# Substitutions in a minibinder against an LpdD-like protein

The target is an LpdD-like chaperone-like domain-containing protein from Bacillales.

Target sequence: MSIRPIRIRLRAVPMGDDLALLISGGREHIGAVATAYREGDGVKVETHVLPGHREGELAAETARLAALSLNCTVTVAMGIHQDEATREEIDHIVGTVRRLVEKELGRRGFRDAESRS

Starting binder, the first reference: MSEEDKLEERILRQMVVPAVLAQDIPALEVVLAIAERKNKEKPSSDMKFMINTIKEIIEKMKERQQ

Predicted structure:
């Protein structure tokens, strides 16, 4: 089967020095929430998953990466739904989310580097 | 901590993002080695946080590839 298109959005909402990332697509909802924060010298990621397995892992990995990249607490809320999605369509969704995350983190990191150089 | 030290840590954190998204374990291991060397010379909680988080990311990547 061919891959059906799906629109995926990423919205970044500042909360003081911390960040919320809202990632949604298709029929928008909340399927998983993950919060990454520092605890001592380590990172903690707390995840709550309402639907299947892939959104929870992607939300947790996104939160961990963003918290490392920006050195702050990050909450990711993720809800992407495509009826009867194939494995190929799920892989496409994951790739799209990762590209959106790269763009957002690069934008914030690039701005900070420019202000210091 | 000097302003130069803070900039170096920020640059390391920014190097991590593309390496993680490309799932480039060798690149992450280079960043990790640099971070560990800097932490030995001048220990800091920010550097330890970075080191420990990069290690977790690498571990999870290796688990997926098995």
């Amino acid at each position: 089967m061919s891959i059906r298109p799906i629109r995926i959005r990423l919205r970044a909402v500042p909360m003081g020095d911390d960040l919320a990332l809202l990632i949604s697509g298709g029929r928008e909802h909340i399927g998983a929430v993950a919060t990454a924060y520092r605890e001592g010298d380590g990172v903690k990621v707390e995840t709550h998953v309402l639907p299947g397995h892939r959104e929870g892992e992607l939300a947790a990995e996104t939160a961990r990466l963003a918290a490392l990249s920006l050195n702050c607490t990050v909450t990711v809320a993720m809800g992407i739904h495509q009826d009867e999605a194939t494995r190929e369509e799920i892989d496409h969704i994951v790739g799209t989310v990762r590209r959106l995350v790269e763009k957002e983190l690069g934008r914030r990191g690039f701005r900070d580097a420019e202000s210091r150089s | 901590m000097s302003e130069e030290d803070k900039l170096e840590e920020r640059i390391l954190r920014q190097m991590v993002v593309p390496a993680v998204l490309a799932q480039d374990i060798p690149a992450l291991e280079v960043v990790l080695a640099i971070a560990e060397r800097k932490n030995k010379e001048k220990p800091s909680s920010d550097m330890k946080f970075m080191i420990n988080t990069i290690k977790e990311i690498i571990e999870k990547m290796k688990e997926r590839q098995q």

All structures and outcomes here are computed predictions, untested by experiment.

## Design 1

Binder Glu3 forms a salt bridge with target Arg116, and binder Gln14 hydrogen-bonds to the backbone of target Gly109. What does E3D/Q14H do?

Prediction: Predicted affinity is about the same, and the reference stays. Neither new residue keeps a steady contact, suggesting that both polar links are dispensable.

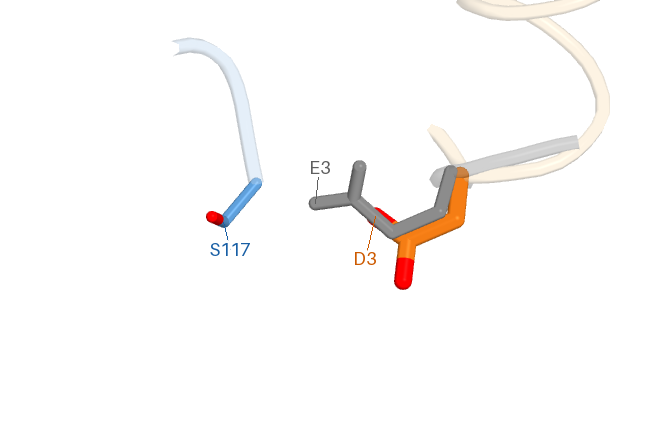
E3D near target Ser117, with the old binder laid onto the new pose (old side chain gray, new orange, target blue). Only one of the repeated predictions is pictured each time, with dashes for its possible hydrogen bonds; a bond that most other predictions lack is treated as absent in the text.

## Design 2

Binder Val16 and Val20 rest against target Leu68 and Leu65, respectively. How does V16Y/V20L fare?

Prediction: Predicted binding is far weaker, with no reliable placement of the binder. One or both larger side chains may crowd the target helix.

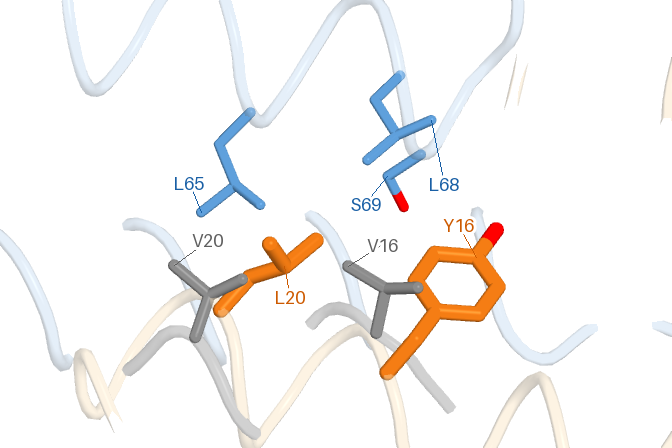
V16Y/V20L beside target Leu65, Leu68 and Ser69.

## Design 3

Binder Lys6 has no lasting contact with the target. What follows from reversing its charge with K6E?

Prediction: Predicted binding is essentially unchanged. Glu6 also makes no steady contact, probably because it lies outside the interface.

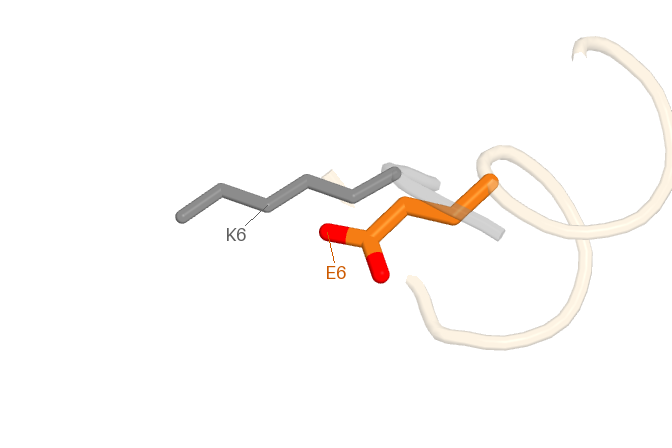
K6E, with no target residue close enough to draw.

## Design 4

Binder Val20 touches target Leu65, while binder Thr53 sits among target Val43, Arg64 and Leu68. What happens with V20R/T53Q?

Prediction: Predicted affinity decreases sharply, and the binder's position becomes uncertain. Long polar side chains may fit these largely nonpolar sites poorly, though either substitution could be responsible.

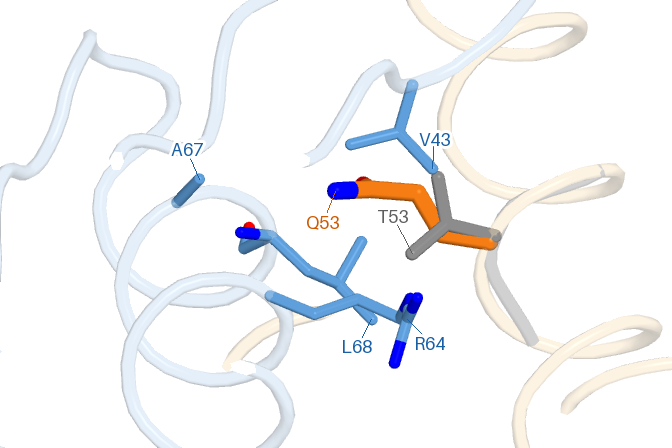
T53Q laid onto the earlier pose, with target Val43, Arg64, Ala67 and Leu68.

## Design 5

Binder Gln14 bonds to target Gly109, and binder Phe49 lies against target Arg38, Gly42, Val43 and Leu68. How does Q14F/F49M compare?

Prediction: The pair is predicted to diminish binding. Met49 keeps those neighbors and adds target Asp41, but Phe14 has no steady partner and binder Val16 loses target Leu68. The cost could come from either position.

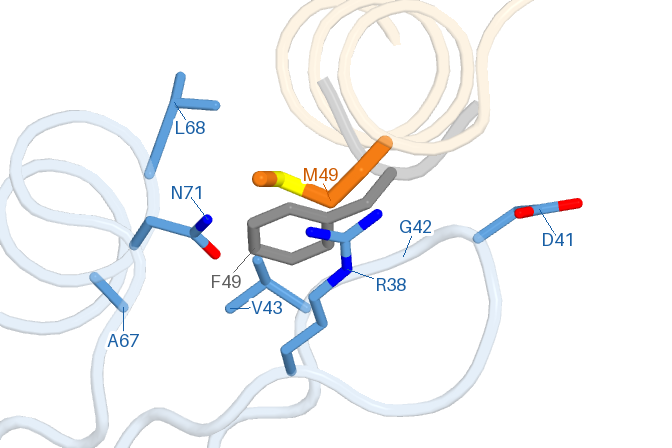
F49M among target Arg38, Asp41, Val43 and Leu68.

## Design 6

What if Q14L alone replaces binder Gln14, the hydrogen-bond partner of target Gly109?

Prediction: Predicted binding is weaker, and Leu14 makes no stable contact. Histidine loses the same bond without evident cost in design 1, so the likelier problem is a hydrophobic side chain left exposed.

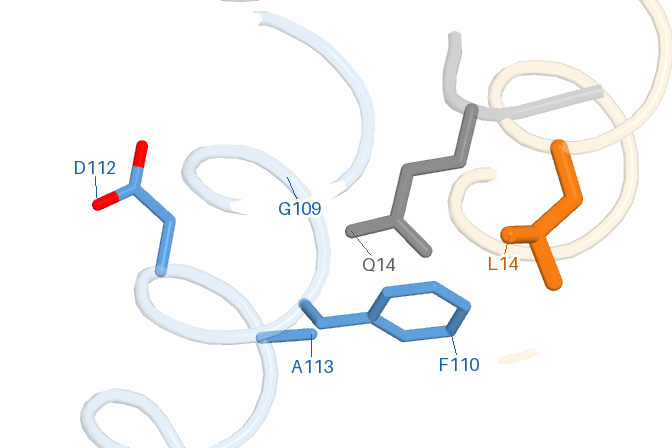
Q14L near target Gly109, Phe110, Asp112 and Ala113.

## Design 7

Binder Lys60 lies against target Arg64, although both are positive. What is the effect of K60Y?

Prediction: Predicted affinity decreases. Tyr60 hydrogen-bonds to target Glu57 but leaves target Arg64, and binder Arg10 is no longer near target Arg116. The lost packing may outweigh the relief of repulsion.

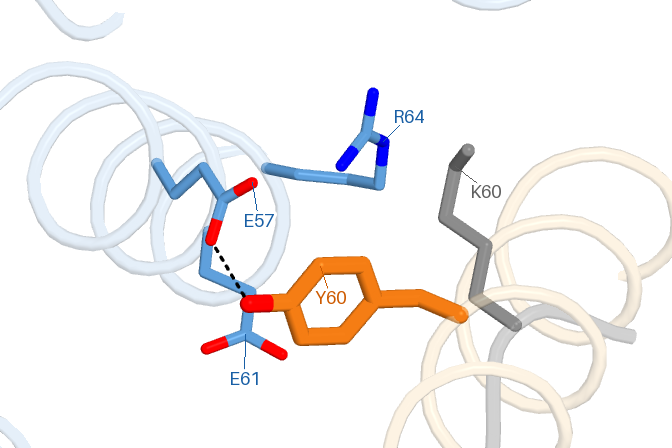
K60Y with target Glu57, Glu61 and Arg64.

## Design 8

Binder Gln14 reaches target Gly109, and binder Thr53 meets target Val43, Arg64 and Leu68. What does making both hydrophobic with Q14M/T53L do?

Prediction: This is predicted to diminish binding greatly, leaving no dependable pose. Leu53 may be too bulky, and Met14 may share the drawback of Leu14.

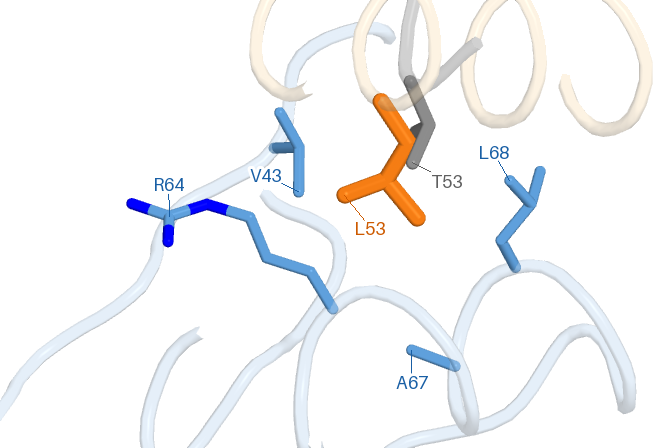
T53L among target Val43, Arg64, Ala67 and Leu68.

## Design 9

The ring of binder Phe49 contacts target Arg38, Gly42, Val43 and Leu68. How does enlarging it with F49W turn out?

Prediction: Predicted affinity holds level, and Phe49 stays. Trp49 trades target Gly42 and Leu68 for Asp41, Ala67 and a hydrogen bond to Asn71, so gains and losses may cancel.

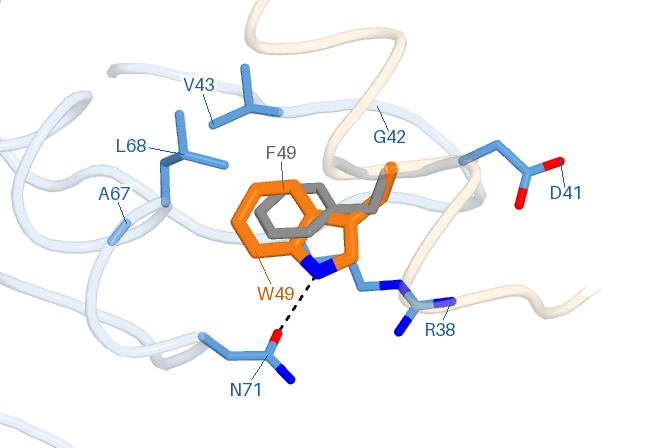
F49W surrounded by target Arg38, Asp41, Val43, Ala67, Leu68 and Asn71.

## Design 10

Binder Glu56 forms a salt bridge with target Arg64. What comes of E56K?

Prediction: Little changes in predicted binding. Lys56 still packs against that arginine, which suggests the charge pairing adds little.

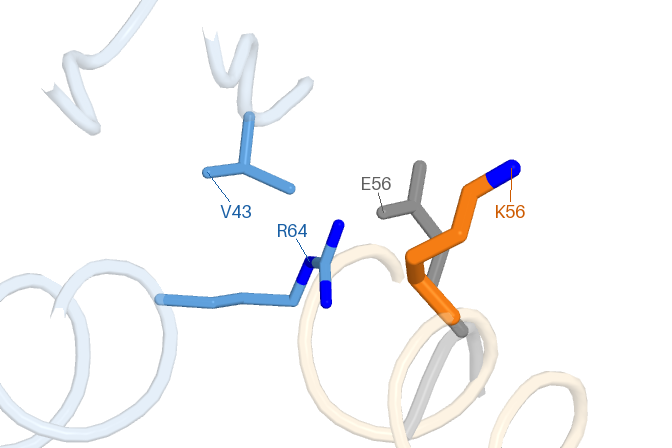
E56K beside target Val43 and Arg64.

## Design 11

Leu21, in the binder's first helix, touches target Leu65, Arg98 and Glu102. What does shortening it with L21V do?

Prediction: Predicted binding is far stronger, and this design becomes the reference. Val21 keeps target Arg98 and Glu102 but gives up Leu65. The smaller side chain may let the helices settle together better, though the contacts alone do not explain the gain.

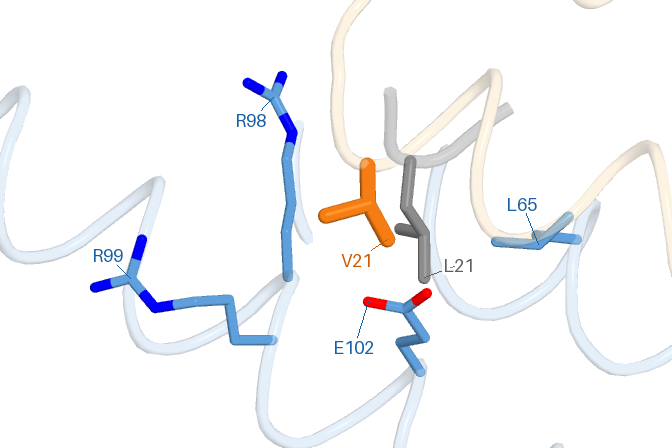
L21V with target Leu65, Arg98, Arg99 and Glu102.

## Design 12

Binder Arg13 lies along target Leu68 and Ser69, and Gln23, in a binder loop, touches target Arg98. How does R13V/Q23Y fare?

Prediction: Predicted affinity decreases. Tyr23 adds a hydrogen bond to target Arg98, and binder Arg64 pairs with target Glu57. Val13 touches target Ser69 and Phe110, but both it and binder Val16 lose target Leu68, which may matter more.

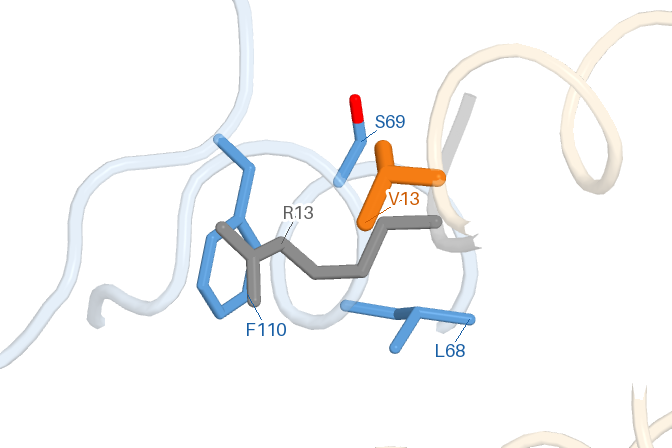
R13V near target Leu68, Ser69 and Phe110.

## Design 13

Binder Glu36, in the second helix, has no steady target partner, while binder Met50, in the third, touches target Leu68. What does E36Q/M50I do?

Prediction: The pair is predicted to boost binding, and both join Val21 in the reference. Gln36 stays free of the target, and Ile50 keeps the leucine contact. A snugger fit by isoleucine is plausible, but this design cannot separate the two effects.

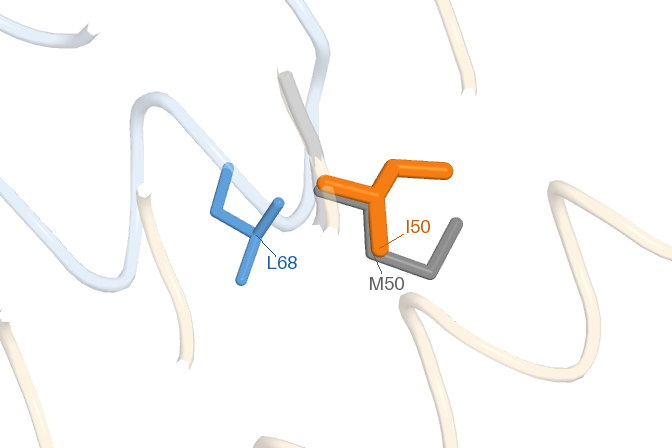
M50I against target Leu68.

## Design 14

Binder Ile50 touches target Leu68, and binder Arg64 forms a salt bridge with target Glu61 near target Arg98. What happens with I50M/R64E?

Prediction: Predicted binding is weaker. Met50 retains its contact, but Glu64 sits near the negative target Glu57 and Glu61, and binder Val20 loses touch with the latter. Both repulsion and the return to methionine could contribute.

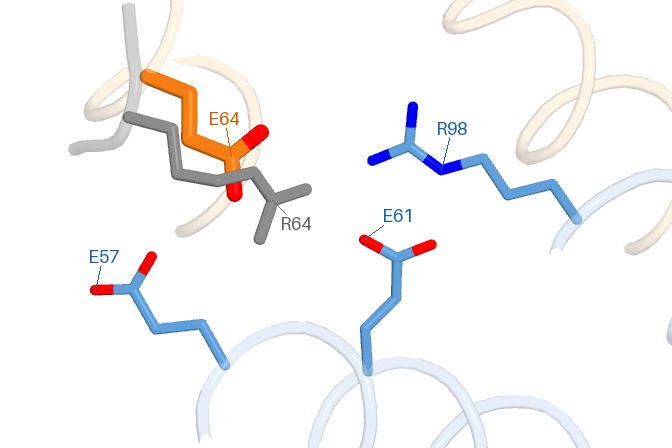
Binder R64E with target Glu57, Glu61 and Arg98.

## Design 15

Binder Phe49 now contacts target Arg38, Asp41, Gly42, Val43 and Leu68. How does F49D compare?

Prediction: Predicted affinity decreases steeply, and no trustworthy pose emerges. Since tryptophan is tolerated, the site probably needs nonpolar bulk, and aspartate may also repel target Asp41.

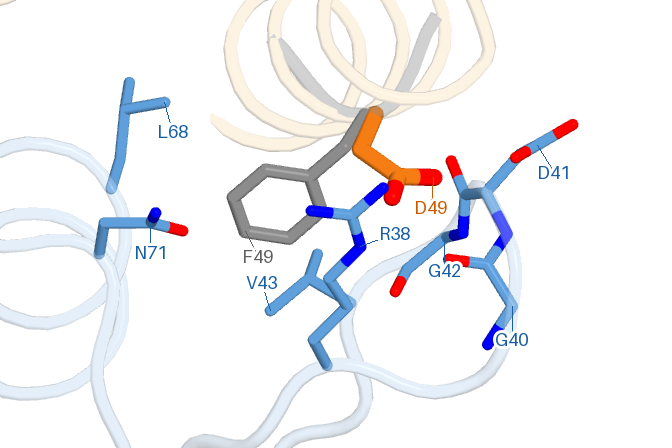
F49D laid onto the earlier pose, with target Arg38, Asp41, Val43 and Leu68.

## Design 16

Binder Asp46 makes a salt bridge with target Arg38. What does removing its charge with D46N do?

Prediction: Predicted binding is much the same, and Asp46 stays. Asn46 hydrogen-bonds to the same arginine, so a neutral polar partner seems sufficient.

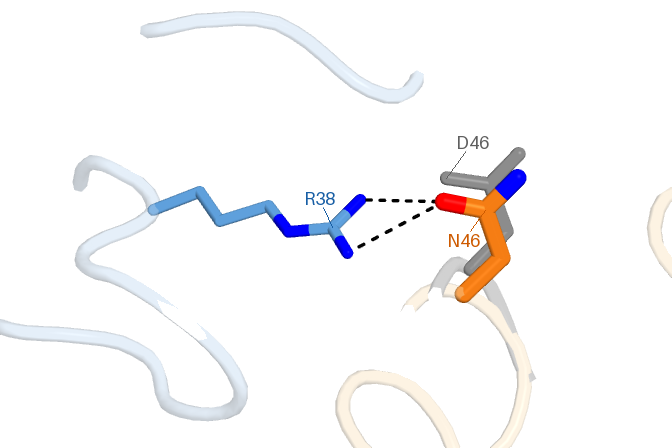
D46N beside target Arg38.

## Design 17

Binder Gln23 now touches and hydrogen-bonds to target Arg98, while binder Thr53 meets target Val43, Arg64 and Leu68. What results from Q23K/T53V?

Prediction: Predicted binding is much weaker. Lys23 puts a positive charge beside target Arg98, and binder Val20 loses target Glu61, while Val53 keeps threonine's neighbors. Repulsion is a likely cause, though the missing hydroxyl could also matter.

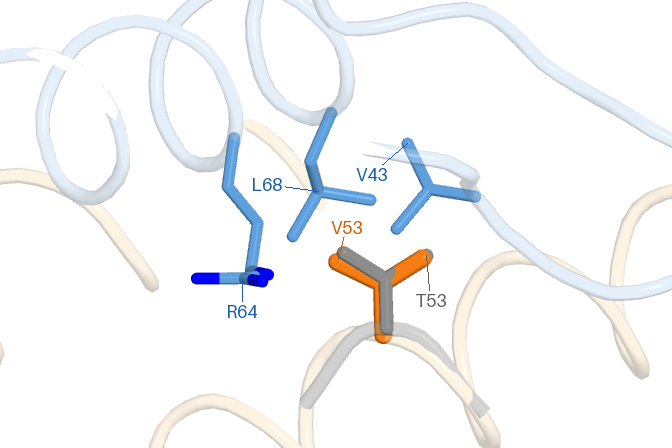
T53V among target Val43, Arg64 and Leu68.

## What the target wants

The best is design 13, carrying L21V/E36Q/M50I, with predicted binding far stronger than at the start.

Final sequence: MSEEDKLEERILRQMVVPAVVAQDIPALEVVLAIAQRKNKEKPSSDMKFIINTIKEIIEKMKERQQ

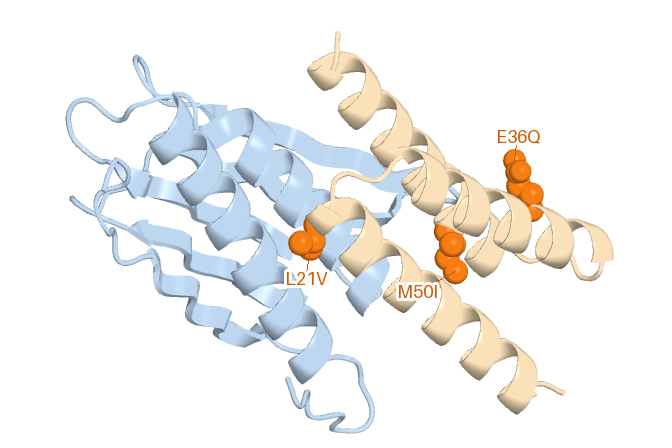
The final complex, target pale blue and binder pale orange, with L21V/E36Q/M50I as orange spheres.

The predictions favor compact nonpolar side chains along the target helices bearing Leu65, Leu68 and Glu102. Binder Val16, Val17, Val20, Val21 and Ile50 supply these, with the clearest evidence for Val21. They also favor an aromatic ring at binder position 49, beside target Arg38 and Val43, and a polar residue at position 14. Binder Lys60 is worth keeping, as are Arg13, Gln23, Thr53 and Arg64, although those four are changed only in pairs. The salt bridges from binder positions 3, 46 and 56 appear optional.

The predictions argue against aspartate at binder position 49 and hydrophobic residues at 14. Less certainly, they disfavor larger side chains at 16, 20 and 53, a positive charge facing target Arg98 from position 23, and a negative charge facing target Glu57 and Glu61 from position 64.